Researcher: The starting design is a 65-residue minibinder against a leucine-rich repeat-containing N-terminal plant-type domain-containing protein from Brassicaceae.

Target: MSLDNWKPAQTYYYDFIDLSENEISGSPARFLNQTEFLVEFKAAGNKLRFDMEKLTFSKTLTTLDLSRNLGFGKVPATVAGLQTLNVSQNHLCGKLPATKFPASAFAGNDCLCGSPLSPCKV

Starting binder: MKKPKFRIKLPKFTMRIYPKDDDEKAFEKLKKIIEKLEKKYEKKSSKNVPLAFLFELNKYLKKLE

The two are predicted to dock like this:
Amino acid sequence: MSLDNWKPAQTYYYDFIDLSENEISGSPARFLNQTEFLVEFKAAGNKLRFDMEKLTFSKTLTTLDLSRNLGFGKVPATVAGLQTLNVSQNHLCGKLPATKFPASAFAGNDCLCGSPLSPCKV
Amino acid sequence: MKKPKFRIKLPKFTMRIYPKDDDEKAFEKLKKIIEKLEKKYEKKSSKNVPLAFLFELNKYLKKLE
């Protein structure tokens, strides 16, 4: 079952959703973009496939856990607005933006580099 | 104080949802829909039941608009 076709109701709002440890497919991109007032989103341990660089977040989002999925691409600078991030164990690659998050948030990816991880090779 | 949250009687799923208007009738409608859906899904064990629940809940809420 896919997350791709999400279109939220307008008279109610969701502020916390944890769908971790399921077999959900598709991309979280529409969900994260369209779900106003979302504060925490956790979908760790699913089959989500997404370009991390193209994700956008509502102004209210503080906690994002997409660990153990099939994400790819670079970590965008916009994650700096989050309080908690976990994108470990995906297939992300590229130079990290300036970040306050610990190395554990990025561990187990394909080719991420830059603080708090090892420097990128010149 | 933190806003109340509905705990769903499904494995591997937690959510919080609120009416945008602070309206007791809107809250009661939400409660009735959630209770109906919890009963519908309580004995199902298919994969991605939590996502199916979430999408169906959202569909009911859209009908109220």

How does it sit?

Modeller: Every structure and outcome here is computed, not measured. The binder's second strand pairs with the target's strand from Tyr12 to Asp18. Its second helix lies against target Met1, Trp6, Tyr14 and Phe31, and its flanking loops reach the target loops around Gln10 and Glu23. Each round is compared with the parent, the best design so far.

Researcher: What do the binder edits Phe13Val and Pro19Glu do to binding?

Modeller: They weaken predicted binding, so the parent stays. Valine loses the phenylalanine's contact with target Leu19, and binder Lys12 lets go of target Glu21 and Asn22. Glutamate still meets target Tyr12, though a charge may suit that ring less than proline does.

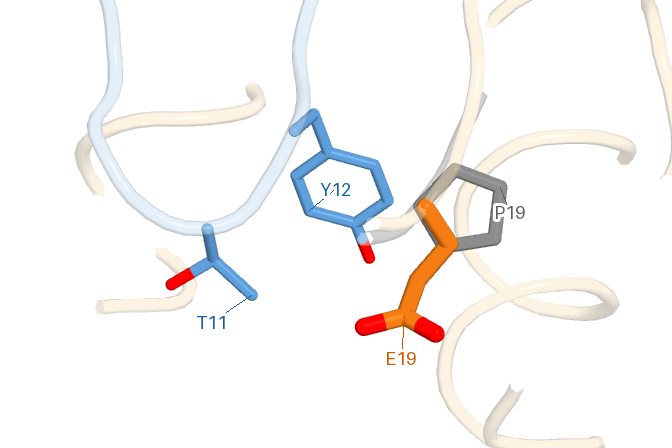
Pro19Glu beside target Thr11 and Tyr12, with the old side chain gray, the new one orange and target residues blue. In every panel, a dashed line is a polar contact in that particular model; the discussion ignores those that don't recur across predictions.

Researcher: Should I expect Ile17Val to boost binding?

Modeller: Yes, a boost is predicted, and this becomes the parent. The binder's isoleucine touched target Tyr12 and Tyr14; valine keeps only Tyr14. Lost contact doesn't explain a gain, but the smaller, still strand-friendly side chain may fit more easily.

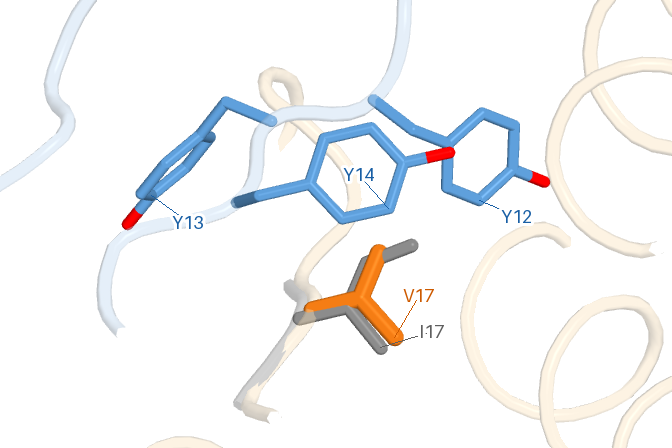
Ile17Val with target Tyr12, Tyr13 and Tyr14.

Researcher: Does Pro50Ala with Leu51Asn help or hurt?

Modeller: It hurts predicted binding badly. At the start of the binder's second helix, alanine only grazes target Asn22, where proline rested. Asparagine keeps target Met1 and Ile24 but loses Ser2 and Leu3. A polar amide probably suits this greasy patch poorly.

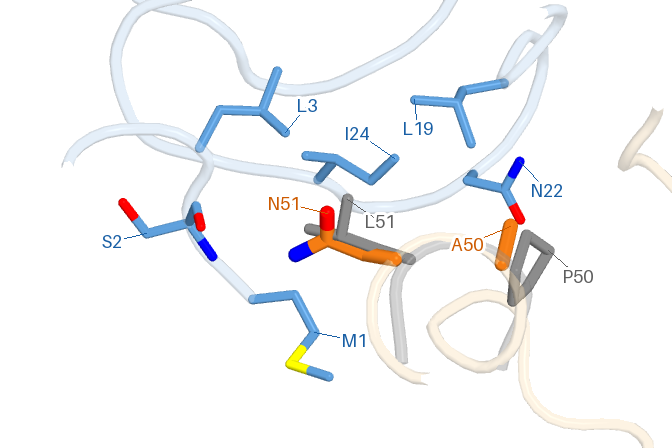
Pro50Ala and Leu51Asn with target Met1, Leu3, Asn22 and Ile24.

Researcher: Is Ala26Ile with Leu64Gly a gain-of-affinity pair?

Modeller: No, it reduces predicted affinity. Both binder positions, one on each helix, meet target Tyr12. Isoleucine trades a backbone hydrogen bond to it for packing, while glycine gives up leucine's contact and may loosen the helix end. Either could be responsible.

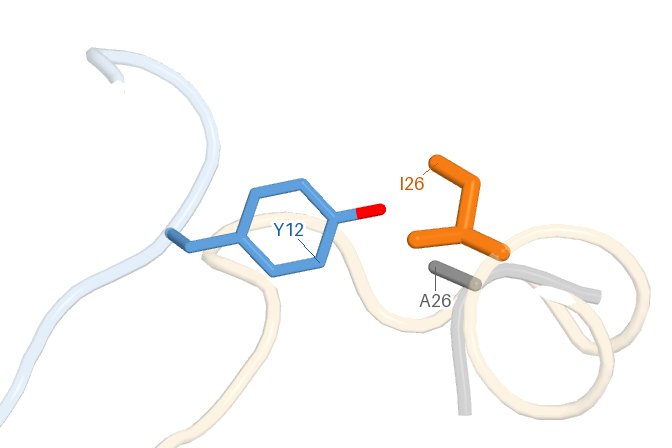
Ala26Ile beside target Tyr12.

Researcher: Assess whether Arg16Met with Glu65Ile is likely to gain or lose affinity.

Modeller: It is predicted to lose a great deal. Methionine preserves the strand pairing but cannot form arginine's salt bridge to target Asp15. At the binder's tip, isoleucine cannot replace glutamate's hydrogen bonds to target Gln10 and Thr11.

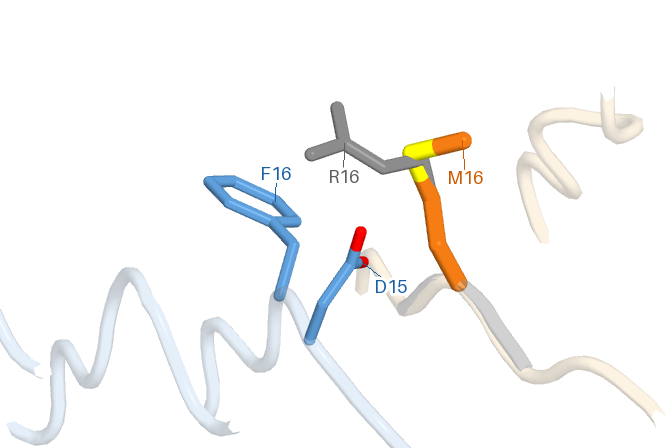
Arg16Met with target Asp15 and Phe16.

Researcher: What do Thr14Leu and Lys20Ile do?

Modeller: They strengthen predicted binding, and both are carried forward. On the binder's strand, leucine keeps target Phe16 and adds packing against Asp18. Just past the strand, isoleucine holds target Thr11 and Tyr13 but loses lysine's reach to Gln10, Tyr12, Phe37 and the Glu36 salt bridge. Leucine looks the likelier contributor, though this round cannot separate them.

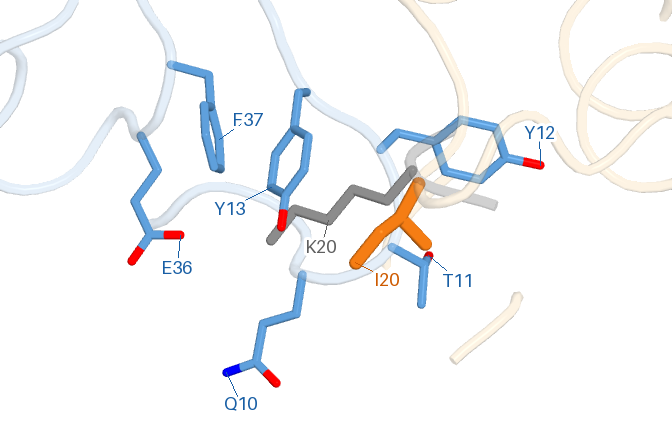
Lys20Ile with target Gln10, Thr11, Tyr13, Glu36 and Phe37.

Researcher: Should I expect a boost from Ile20Lys with Leu54Phe?

Modeller: No, expect a steep decline. Lysine here makes only the contacts isoleucine did. Phenylalanine, on the binder's second helix, keeps target Trp6, Tyr14, Ile17 and Phe31 and adds Leu19. Neighbouring contacts shift, hinting that the ring crowds this pocket.

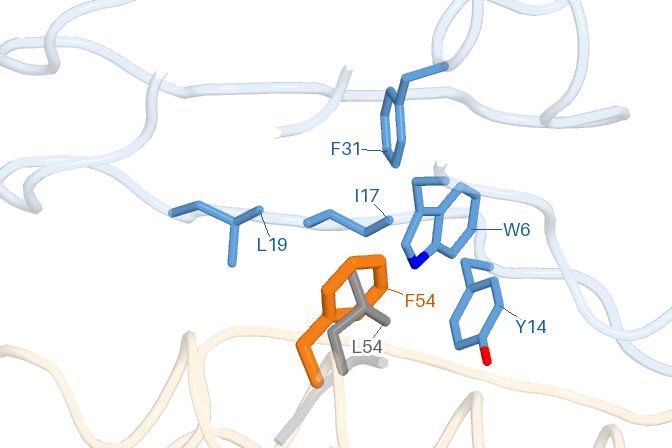
Leu54Phe among target Trp6, Tyr14, Ile17, Leu19 and Phe31.

Researcher: Does Glu65Asp help or hurt?

Modeller: Neither, in the prediction, so the parent keeps glutamate. The shorter acid loses packing against target Thr11 but retains the hydrogen bonds to Gln10 and Thr11. The carboxylate appears to matter more than its reach.

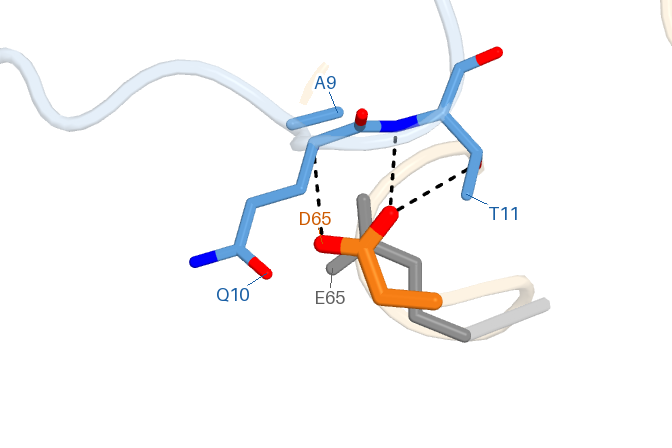
Glu65Asp with target Ala9, Gln10 and Thr11.

Researcher: Does Ile20Lys with Asn48Glu gain affinity?

Modeller: No, predicted affinity falls. Lysine again just matches isoleucine's contacts. The binder's loop residue Asn48 hydrogen-bonded to target Asn22, Glu23 and Ile24, whereas glutamate only brushes Met1. It lacks the amide's hydrogen-bond donor, and target Glu23 may repel it.

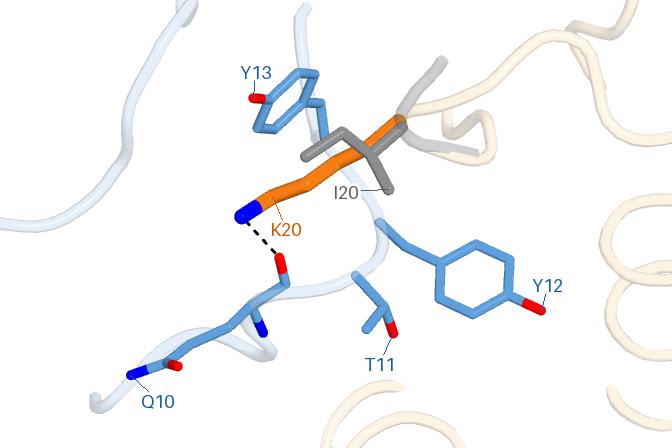
Ile20Lys with target Gln10, Thr11, Tyr12 and Tyr13.

Researcher: Is Leu14Ser likely to gain or lose affinity?

Modeller: It is likely to lose affinity. Serine keeps the backbone pairing with target Asp18 and still touches Phe16, but no longer packs against Asp18. This lone edit suggests that a larger nonpolar side chain is useful on this part of the binder's strand.

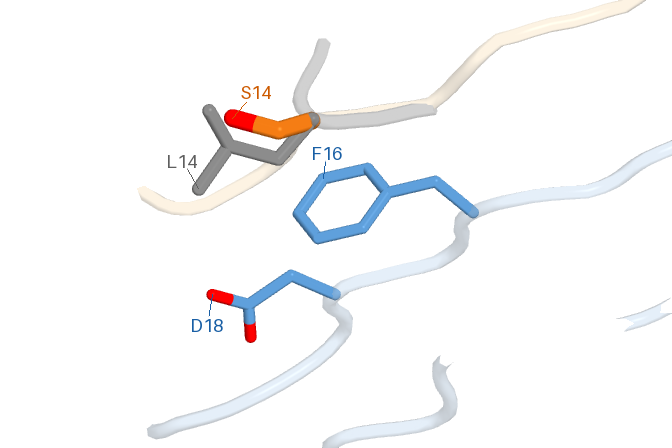
Leu14Ser with target Phe16 and Asp18.

Researcher: What do Lys12Tyr and Ile20Lys do to binding?

Modeller: They weaken it in the prediction. Binder Lys12 had no steady contact, and tyrosine merely skims target Asp18, Ser20 and Asn22. Lys20 regains its wide reach, including the bridge to target Glu36, while binder Leu14 stops packing against target Asp18. These contacts don't clearly explain the loss.

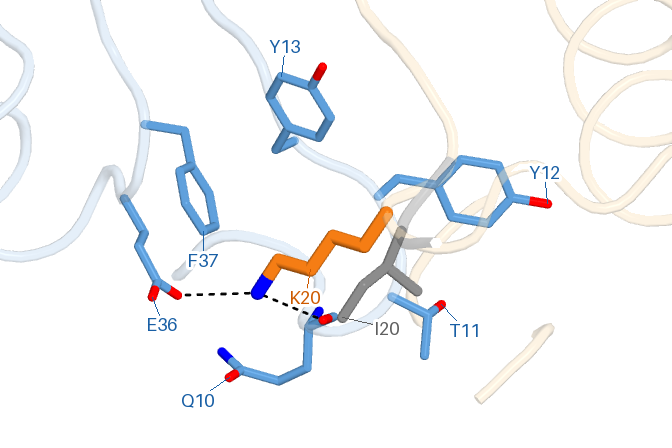
Ile20Lys with target Gln10, Tyr12, Tyr13, Glu36 and Phe37.

Researcher: Should I expect Tyr18Gly with Asn48Asp to boost binding?

Modeller: No, expect a decline. Glycine keeps the strand's backbone bonding to target Tyr13 but loses tyrosine's packing against Tyr13 and Asp15. Aspartate holds only target Met1, abandoning Asn22 through Ile24. As with glutamate, an acid seems a poor substitute for this amide.

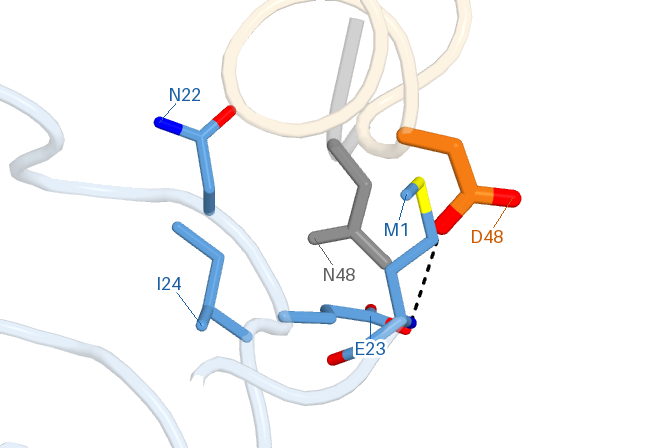
Asn48Asp with target Met1, Asn22, Glu23 and Ile24.

Researcher: Do Ala52Glu and Glu65Arg help or hurt?

Modeller: They hurt predicted binding severely. On the binder's second helix, glutamate touches target Met1 as alanine did. Arginine at the tip loses the hydrogen bonds to target Gln10 and Thr11, plausibly because that loop offers donors that need an acceptor.

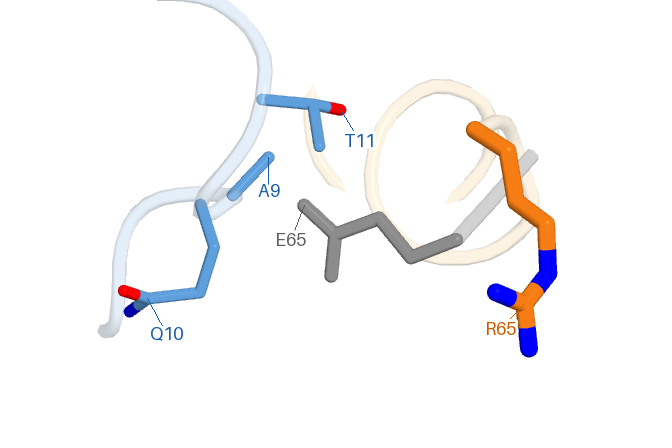
Glu65Arg with target Ala9, Gln10 and Thr11.

Researcher: Is Tyr18His with Leu51Ile a gain-of-affinity pair?

Modeller: No, predicted affinity is about unchanged, and neither edit is kept. Histidine preserves tyrosine's contacts and adds a hydrogen bond to target Asp15. Isoleucine keeps target Met1 and Ile24 and also reaches Leu3, so a similar hydrophobe seems acceptable there.

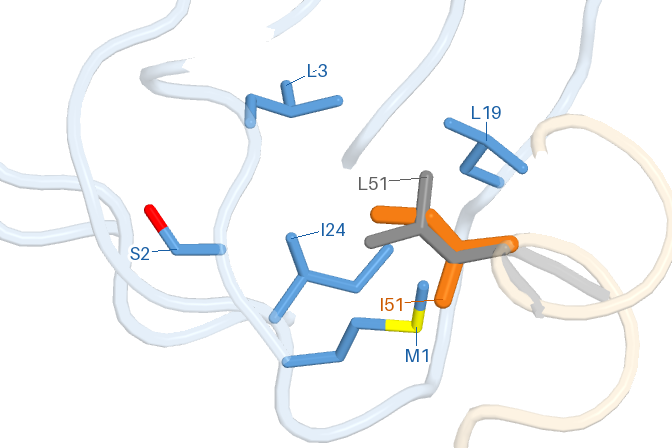
Leu51Ile with target Met1, Leu3 and Ile24.

Researcher: Assess Tyr18Gly combined with Ile20Lys.

Modeller: It is likely to gain affinity, and it becomes the parent. Glycine sheds the ring's packing but keeps the strand pairing. Lysine spreads over target Gln10 through Tyr13 and Phe37, and bridges to Glu36. Binder Pro4 now meets target Phe37, and binder Phe6 forms a backbone hydrogen bond to target Tyr13. Removing the ring may make room for them, but both edits have also appeared in losing pairs, so neither earns sole credit.

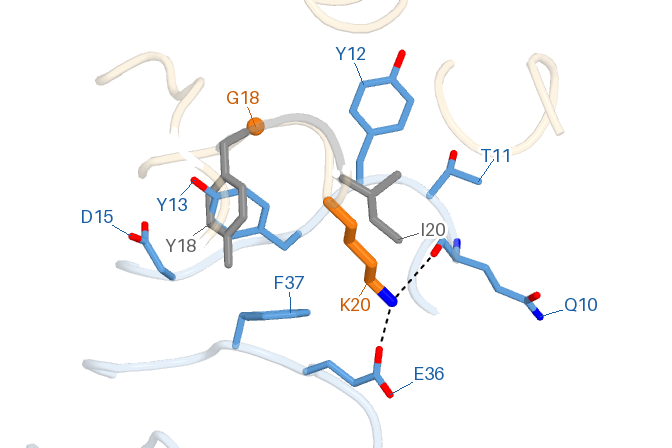
Tyr18Gly and Ile20Lys with target Gln10, Tyr13, Asp15, Glu36 and Phe37.

Researcher: What do Pro4Glu and Arg16Lys do?

Modeller: They greatly weaken predicted binding. Glutamate loses proline's packing against target Tyr13 and Phe37, and binder Phe6 loses its hydrogen bond. Lysine stays paired in the strand but misses the salt bridge to target Asp15, which binder Lys5 takes up. Positive charge alone may not be enough at position 16.

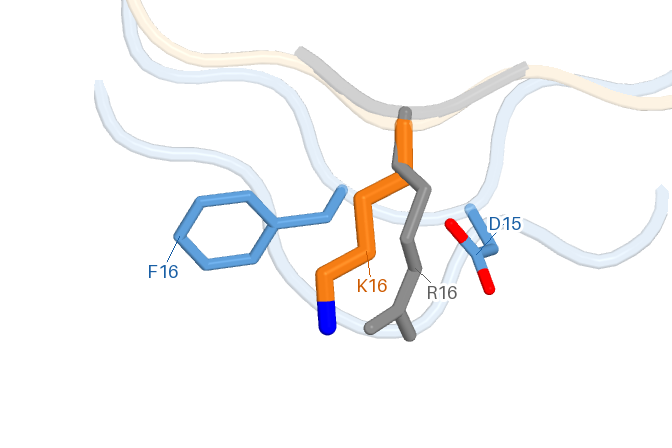
Arg16Lys with target Asp15 and Phe16.

Researcher: Should I expect a boost from Lys3Arg with Leu14Ser?

Modeller: No, expect a large decline. Neither residue at binder position 3 holds the target steadily. Serine again gives up packing against target Asp18, and binder Pro4 and Phe6 lose their contacts, which may deepen the loss.

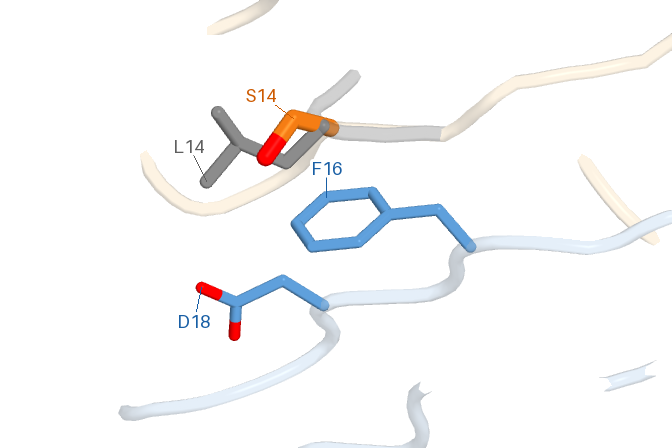
Leu14Ser beside target Phe16 and Asp18.

Researcher: Does Ala26Glu with Leu51Thr help or hurt?

Modeller: It hurts a lot in the prediction. Glutamate replaces alanine's packing and backbone bond to target Tyr12 with a side-chain hydrogen bond. Threonine still touches target Met1 and Ile24, but offers less nonpolar surface. Binder Pro4 and Phe6 disengage here too, so the cause is uncertain.

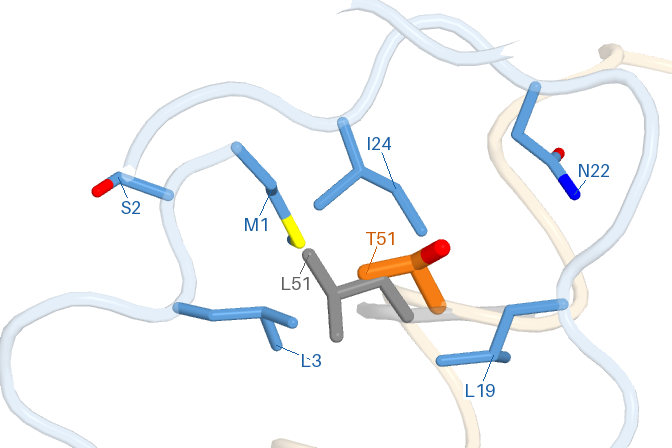
Leu51Thr with target Met1, Leu3 and Ile24.

Researcher: Is Leu54Phe alone a gain-of-affinity edit?

Modeller: No, it sharply reduces predicted affinity. The ring touches the same target residues as leucine, Trp6, Tyr14, Ile17 and Phe31, yet binder Pro4 and Phe6 lose hold. With no accompanying edit, the cost belongs to phenylalanine, whose bulk may shift the binder's seating.

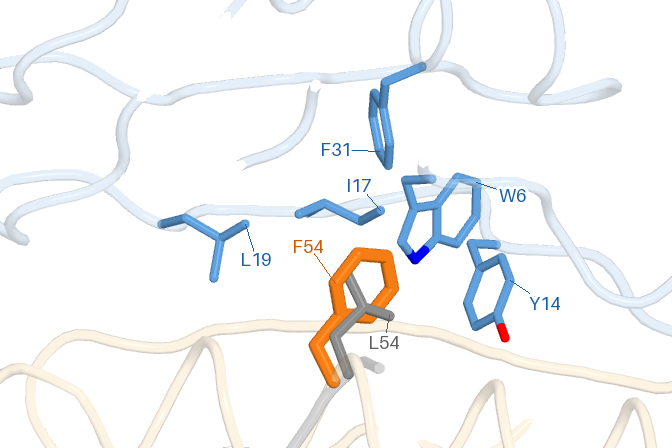
Leu54Phe with target Trp6, Tyr14, Ile17 and Phe31.

Researcher: Which design comes out best overall?

Modeller: The one carrying Thr14Leu, Ile17Val and Tyr18Gly, with position 20 back at its original lysine. It is predicted to bind far better than the start, with a confidently modelled interface.

Final binder: MKKPKFRIKLPKFLMRVGPKDDDEKAFEKLKKIIEKLEKKYEKKSSKNVPLAFLFELNKYLKKLE

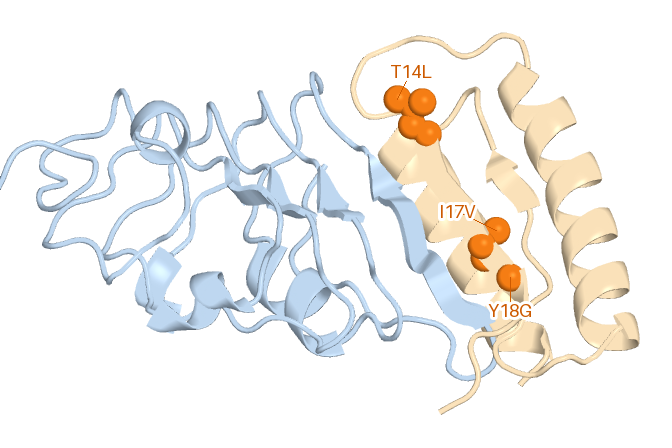
The final complex, with the target pale blue, the binder pale orange and side chains that differ from the start as orange spheres.

Researcher: What does this target want from a binder?

Modeller: The predictions favor a strand paired along the target's exposed edge, with leucine at binder position 14, arginine at 16 facing target Asp15, and compact valine at 17. Glycine at 18 is favored together with lysine at 20, which reaches target Glu36, while binder Pro4 rests on target Tyr13 and Phe37.

On the binder's second helix, they favor leucine or isoleucine at 51, and leucine at 54 for the pocket by target Trp6 and Tyr14. Binder Pro19, Ala26 and Leu64 help surround target Tyr12. The flanking target loops suit hydrogen-bonding partners: asparagine at binder position 48 and either acid at 65.

They argue most directly against phenylalanine at binder position 54 and serine at 14. On the weaker evidence of paired edits, they also disfavor acids at 48, polar residues at 51, replacing Arg16, and losing the carboxylate at 65.